Engineer: What is the target?

Analyst: An SMI1/KNR4 family protein from an unclassified Streptomyces, or possibly one domain of it. The site combines acidic helices with neighbouring strands and loops.

Engineer: The target sequence is: MEVELSYIDGYKRALGLGASKGFVRLEVNGMSSAEIQEVELDQGVCLPRAYREFLEICGSSRGGVLGSEDVYYPDLIGIKDAAYEILRDGGDEISLDGYVVFFMHQGYIFYCAKADSVDPSVFGYSSMEGGELIPQGVTLSEFIAQMIAHGL

The starting design, a 94-residue minibinder, is: GVEELINELPDDVKEVARKILEALRKEGNPEEKEVLKIASKYVVNHIKWRVRSPDPEERKRKMRRIISPDGEINPEFLRDLLEIYERVKEVLER

The predicted pose of the binder on its target:
């Protein structure tokens, strides 16, 4: 099984694009291997490479717009428990076993992906809508790059 | 309802939540009572997650990012509140 070369160059390009547009005001910092292991324990999965590489270059960033901290260490610890609370608020009983939850927005939306490939498809959920996990039509690396470029 | 959600917050967060809800009522349309009611619940949950920490000192640090010691709400956090308000309005108008 060949592994993708790297998602890091795409993320660096997205950081440059966001900065040129004034959307990104981050002090960009990556996570250590030990911190990433803590995330894997919290999520109960081995992380997709696309997400692991995001964490390696950006996962401990500081600054930015208030409300985006749930994607950065240490605040991202516990995000899967938060996703289960969001599901409960929406009246749903969906298992997130085997998923990584990598983004929570405003306490009622989360995004996740199956941890079964290097760059899996993204699903989203909103407790205001309820029902099921909704395909977002993008891969995890594409989602991350878009969010970085637009002010994650 | 909203009061029950506030009562579940740590004591040091409750007063901040009440001040933020007062600001939401001032910025929202008071004639949109159902929108305000539902948005208030989501705002309380948003505060809960924004300041979450088992360490009281870290919780204080996070609260200072949304409200100053003088009681002024961070303008970017206020925009988050208005985004929630408009989203609730959009959902209710379906």
């Amino acid at each position: 099984m060949e592994v993708e070369l790297s998602y890091i160059d795409g993320y660096k390009r997205a950081l440059g694009l966001g900065a040129s547009k004034g959307f990104v005001r981050l002090e960009v910092n990556g996570m250590s291997s030990a911190e990433i292991q803590e995330v894997e324990l919290d999520q109960g999965v081995c992380l997709p490479r696309a997400y692991r590489e995001f964490l390696e270059i950006c996962g401990s960033s500081r600054g930015g717009v208030l409300g985006s901290e749930d994607v950065y260490y240490p605040d991202l610890i516990g995000i899967k428990d938060a996703a289960y609370e969001i599901l409960r608020d929406g009246g749903d009983e969906i298992s997130l076993d085997g998923y990584v939850v990598f983004f929570m927005h405003q306490g009622y939306i989360f995004y996740c992906a199956k941890a079964d490939s290097v760059d899996p498809s993204v699903f989203g959920y909103s407790s205001m809508e309820g029902g099921e996990l909704i395909p977002q039509g993008v891969t995890l690396s594409e989602f991350i790059a878009q969010m970085i470029a637009h002010g994650l | 309802g909203v009061e029950e959600l506030i009562n579940e917050l740590p004591d040091d967060v409750k007063e901040v939540a009440r001040k933020i809800l007062e600001a939401l009522r001032k910025e929202g349309n008071p004639e949109e009572k159902e929108v305000l009611k539902i948005a208030s619940k989501y705002v309380v949950n948003h505060i809960k997650w924004r300041v979450r920490s088992p360490d009281p000192e870290e919780r204080k640090r996070k609260m200072r990012r949304i409200i100053s010691p003088d009681g002024e709400i961070n303008p970017e956090f206020l925009r988050d509140l208005l985004e929630i308000y408009e989203r609730v309005k959009e959902v209710l108008e379906r």

What kind of evidence is there?

Analyst: Every structure and binding effect here is a computational prediction, not a measurement.

Engineer: The first trial is E83Q, in binder helix 5. E83 hydrogen-bonds to target Q106. What happens?

Analyst: Computed binding goes up, making this the best design so far. The amide keeps the hydrogen bond, and binder D80 now also rests against Q106, which may help.

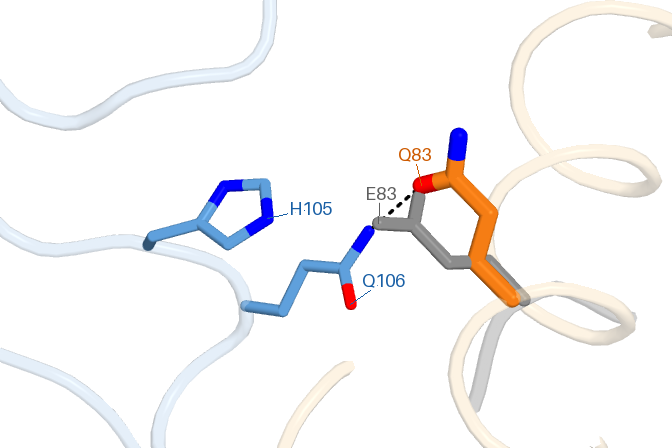
E83Q near target H105 and Q106, with the old side chain gray, the new one orange and target residues blue. These views use one predicted model apiece and draw its polar contacts as dashes; the text counts only contacts that most of the models share.

Engineer: What about R52L with R87V? Loop residue R52 hydrogen-bonds to the target's D75 backbone, while R87 contacts target M128 and pairs with E129.

Analyst: They are predicted to be very damaging, leaving no reliable docking. Neither replacement can make arginine's polar bonds, though either could be responsible.

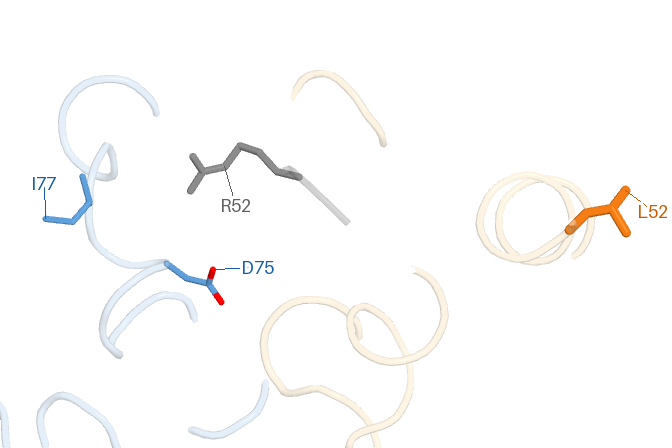
R52L overlaid on the earlier pose, near target D75 and I77.

Engineer: And Q83F with I84W? Both original residues contact target Q106.

Analyst: Computed binding falls steeply, and the binder's placement becomes uncertain. The rings may crowd Q106, and phenylalanine cannot keep the hydrogen bond.

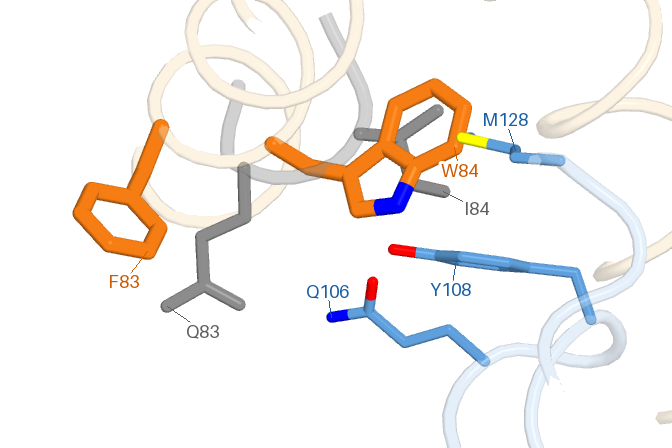
Q83F and I84W overlaid on the earlier pose, near target Q106, Y108 and M128.

Engineer: Now Y42W, E76R, V91D and R94Y. On the target, Y42 lies against Y108 and M128, E76 grazes S68, V91 grazes M128 and E129, and R94 pairs with E129.

Analyst: This variant is predicted to bind far more weakly, with no dependable arrangement. Removing a positive charge and adding a negative one near E129 could contribute.

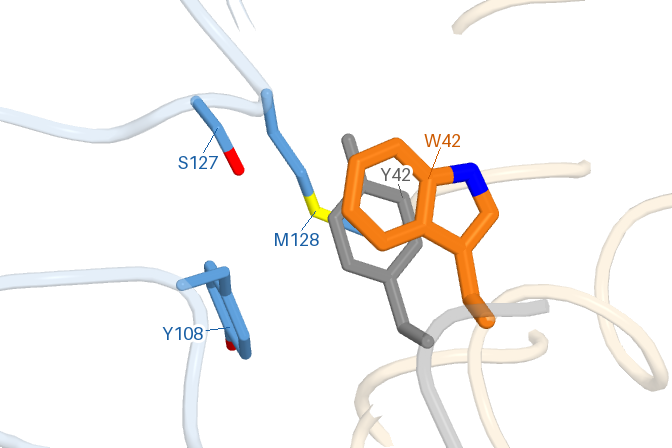
Y42W near target Y108, S127 and M128.

Engineer: How do R52K, K62L, I84V and R94L fare? R52 bonds to target D75's backbone, K62 pairs with its side chain, I84 contacts Q106, and R94 pairs with E129.

Analyst: Computed binding drops sharply, and no clear complex emerges. Leucines cannot form salt bridges, a plausible but unisolated cause.

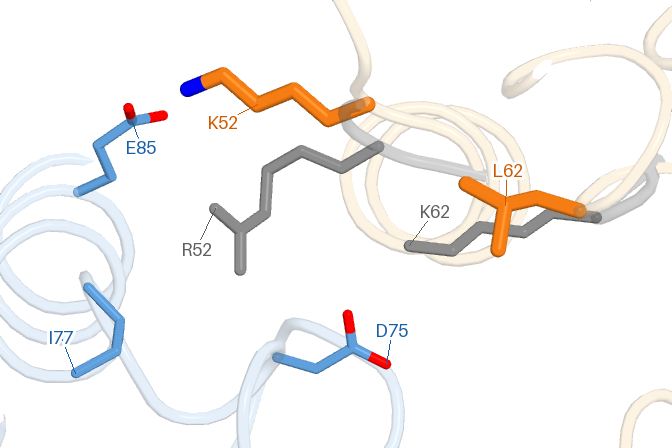
R52K and K62L overlaid on the earlier pose, near target D75, I77 and E85.

Engineer: Take Y42M, N45F, R52K and E76A. Y42 meets target Y108 and M128, N45 brushes D89, R52 bonds to D75's backbone, and E76 brushes S68.

Analyst: Together they are predicted to be severely damaging. With the docking unresolved, contacts cannot explain why.

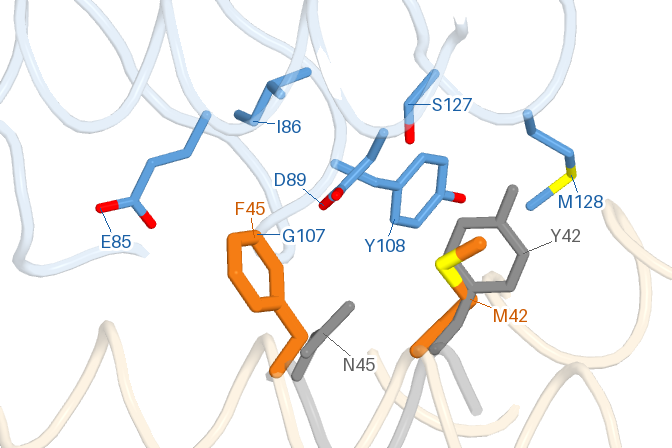
Y42M and N45F near target D89, Y108 and M128.

Engineer: What of Y42F with R50N, both in helix 3? Y42 sits against target Y108 and M128, and R50 now only skims S68.

Analyst: Computed binding goes down a long way. F42 keeps those neighbours and N50 bonds to target G67's backbone, but binder D80 and Q83 lose their hydrogen bonds to Q106. That loss may outweigh the gain.

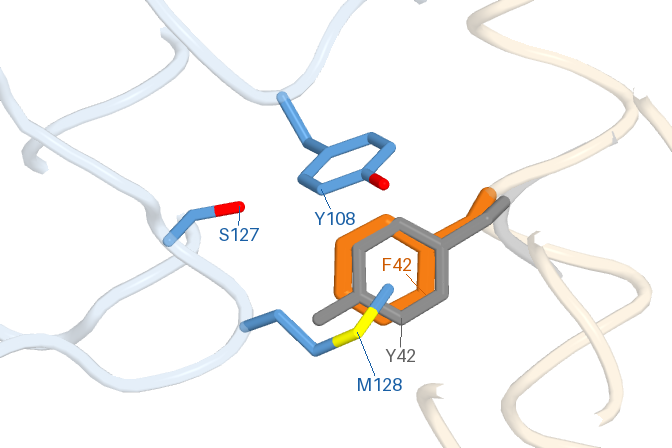
Y42F near target Y108, S127 and M128.

Engineer: And R50K alone, at that light contact with target S68?

Analyst: It is predicted to be tolerated, with little change, and is not carried forward. Lysine skims S68 too and keeps the charge.

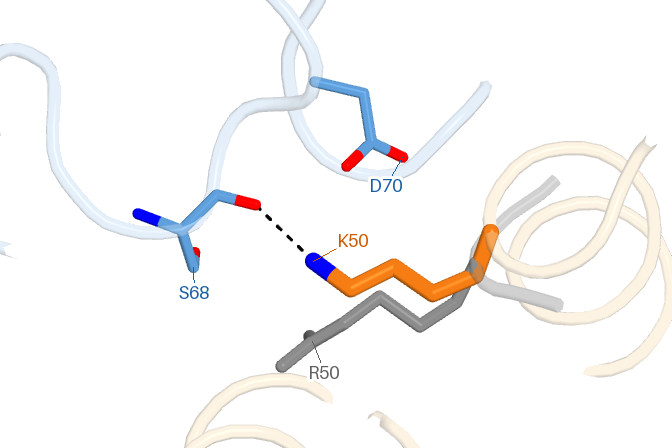
R50K near target S68 and D70.

Engineer: Suppose R50K joins I38L, N45A and H46F. R50 skims target S68, I38 has no lasting target contact, N45 brushes D89, and H46 leans on Q106.

Analyst: The combination is predicted to bind more tightly and becomes the best design so far. F46 covers target Q106 and G107, and K50 pairs with D70. Binder R65 gains a salt bridge to D75, W49 reaches G78, and I84 meets Y108. The fit seems closer overall, but no single mutation earns the credit.

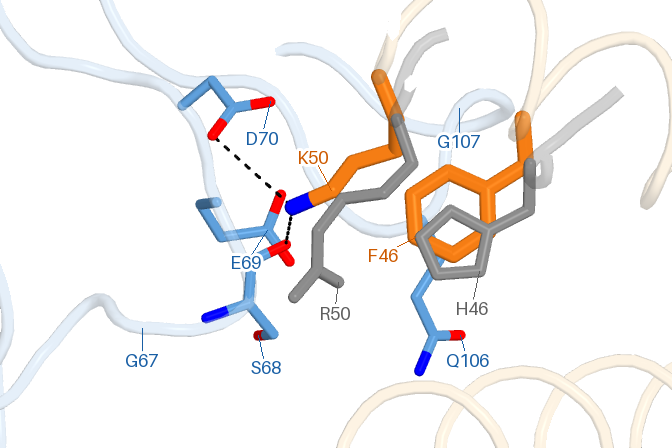
R50K and H46F near target D70, Q106 and G107.

Engineer: Then K37R with F46S? K37 makes no persistent target contact, and F46 covers target Q106 and G107.

Analyst: Computed binding goes down heavily. R37 also lacks a steady partner, while S46 bonds to Q106's backbone but no longer covers G107. Losing the ring's broad surface is the likelier cause.

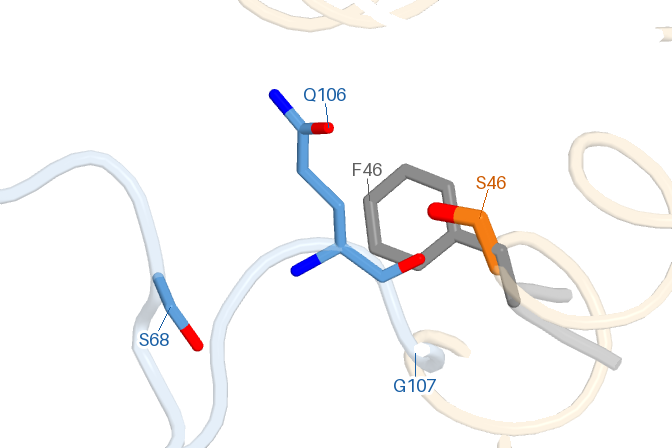
F46S near target S68, Q106 and G107.

Engineer: How about I84N and R87I? I84 nestles against target Q106 and Y108, and R87 engages M128 and E129.

Analyst: They are predicted to be highly damaging, without a trustworthy placement. Making a nonpolar contact polar while removing a salt bridge probably undermines helix 5's hold.

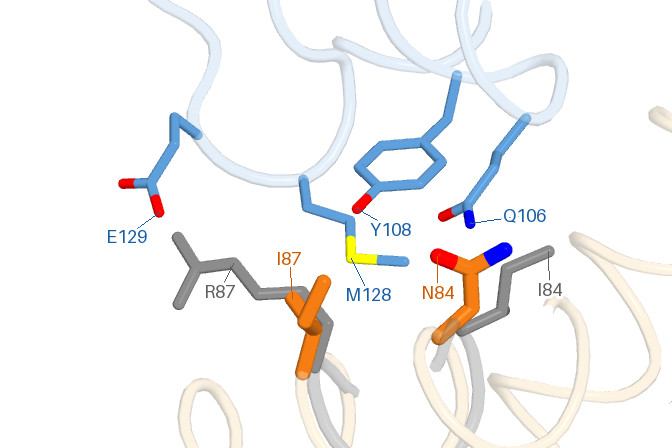
I84N and R87I overlaid on the earlier pose, near target Q106, Y108, M128 and E129.

Engineer: Consider Y42H, R61K, K62E and R65I. Y42 contacts target Y108 and M128. In helix 4, R61 grazes target D75, while K62 and R65 pair with it.

Analyst: The variant is predicted to bind much more weakly, and its position is unclear. Stripping positive charge from around D75 is a reasonable suspect.

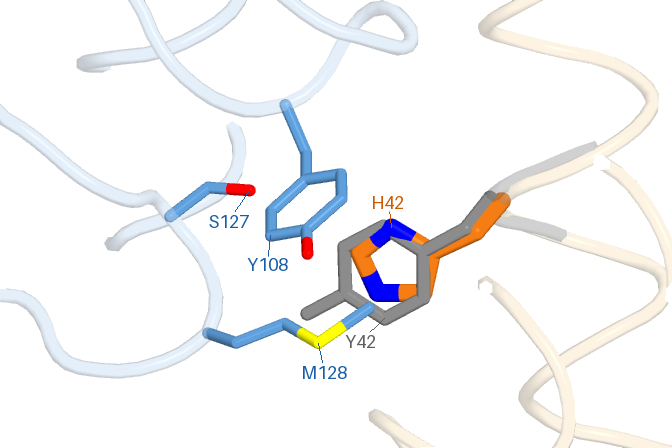
Y42H overlaid on the earlier pose, near target Y108, S127 and M128.

Engineer: What if Q83E restores the glutamate? Q83 hydrogen-bonds to target Q106.

Analyst: Computed binding is about level, so Q83 stays. The bond survives, and binder F77 gains contact with target L66. Glutamine's earlier advantage seems to depend on its surroundings.

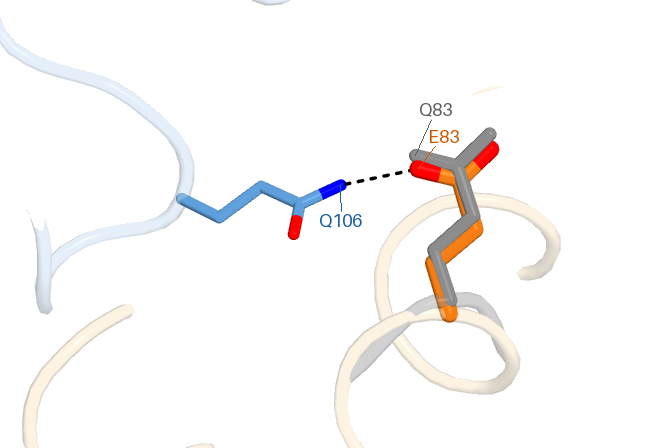
Q83E near target Q106.

Engineer: And F46I with K62R? F46 lies over target Q106 and G107, and K62 pairs with D75.

Analyst: Computed binding plunges, with no convincing docking. Charge is preserved, so shape may matter, whether isoleucine's branching or arginine's larger tip.

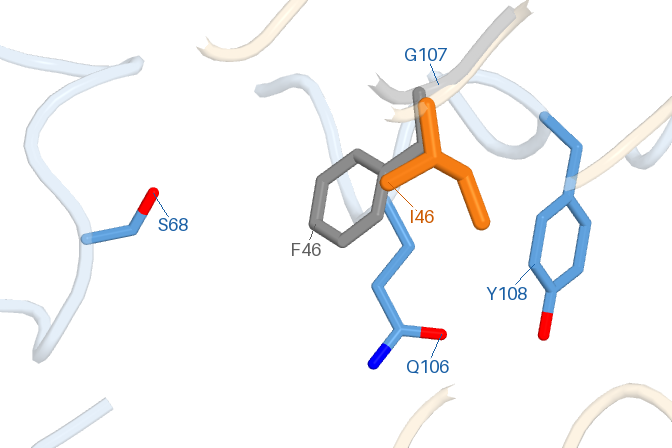
F46I near target Q106, G107 and Y108.

Engineer: What does R65H do alone? R65 forms a salt bridge with target D75.

Analyst: It is predicted to be damaging. H65 rests against target E69 without that bridge, probably because histidine is shorter and mostly uncharged.

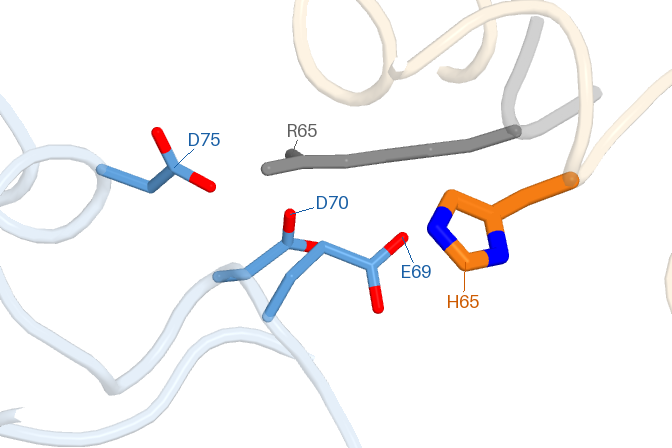
R65H near target E69, D70 and D75.

Engineer: And K62E alone, where K62 also pairs with target D75?

Analyst: Computed binding goes down drastically. E62 has no stable target contact, and binder K48 loses its bridge to target E85. Repulsion from D75 may disturb the wider interface.

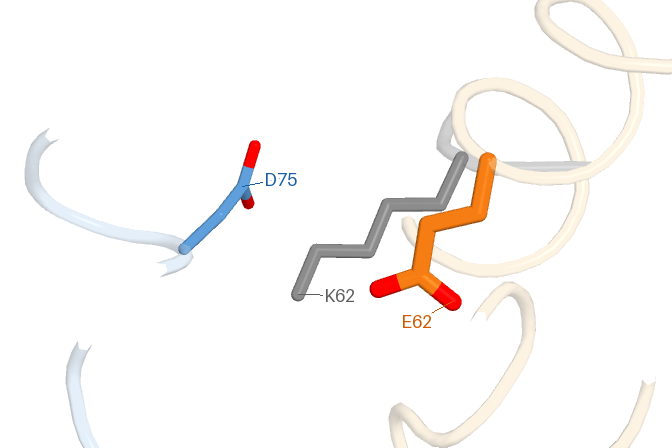
K62E near target D75.

Engineer: What about W49R with E58H? W49 lies against target D70, G78, I79, A82 and M104, and E58 sits near the similarly charged D75.

Analyst: The pair is predicted to be advantageous and is kept. R49 forms salt bridges with target E85 and D89, bonds to G107's backbone, and contacts I86 and M104. H58 just brushes D75, while binder R52 gains a bridge to D70 and Y42 reaches S127. Better charge matching at either mutated position could explain the gain.

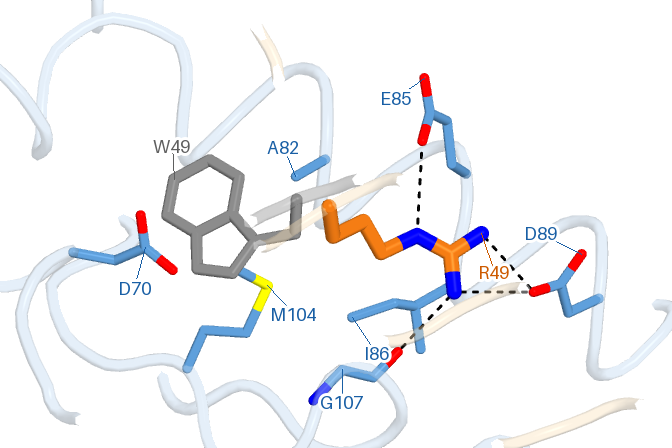
W49R near target E85, I86, D89, M104 and G107.

Engineer: Which design is best overall?

Analyst: That one, carrying I38L, N45A, H46F, W49R, R50K, E58H and E83Q. It has a confidently modelled interface and is predicted to bind far more tightly than the start.

Its sequence is: GVEELINELPDDVKEVARKILEALRKEGNPEEKEVLKLASKYVVAFIKRKVRSPDPEHRKRKMRRIISPDGEINPEFLRDLLQIYERVKEVLER

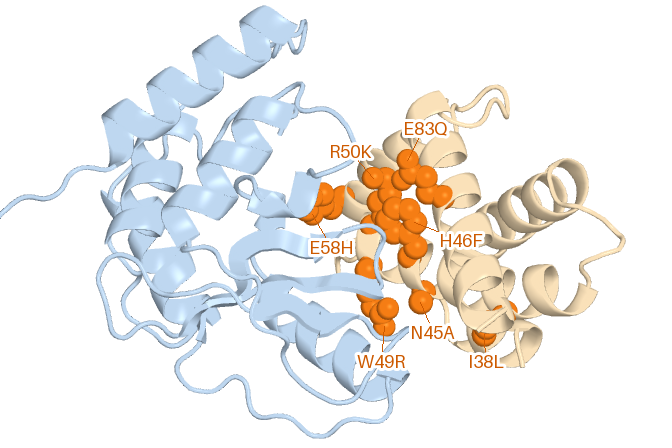
The final complex, with the target pale blue, the binder pale orange and side chains that differ from the start as orange spheres.

Engineer: What does this target want from a binder?

Analyst: The predictions favor long, positive side chains facing its acids. Single mutations support this best for binder K62 and R65, at target D75. In the final model, binder K48 also pairs with E85, R49 with E85 and D89, K50 with E69, R52 with D70, and R87 and R94 with E129.

They also favor close packing around target Q106, G107, Y108 and M128, supplied by the binder's aromatic Y42 and F46 and aliphatic I84, V88 and V91. Binder D80 and Q83 hydrogen-bond to Q106, and glutamate can also serve at 83.

Avoid acids facing target D75 and losing the positive charge at binder position 65. Mutations made only in combination suggest further caution about shrinking F46, putting bulky rings at 83 and 84, or replacing Y42, R52, R87 or R94.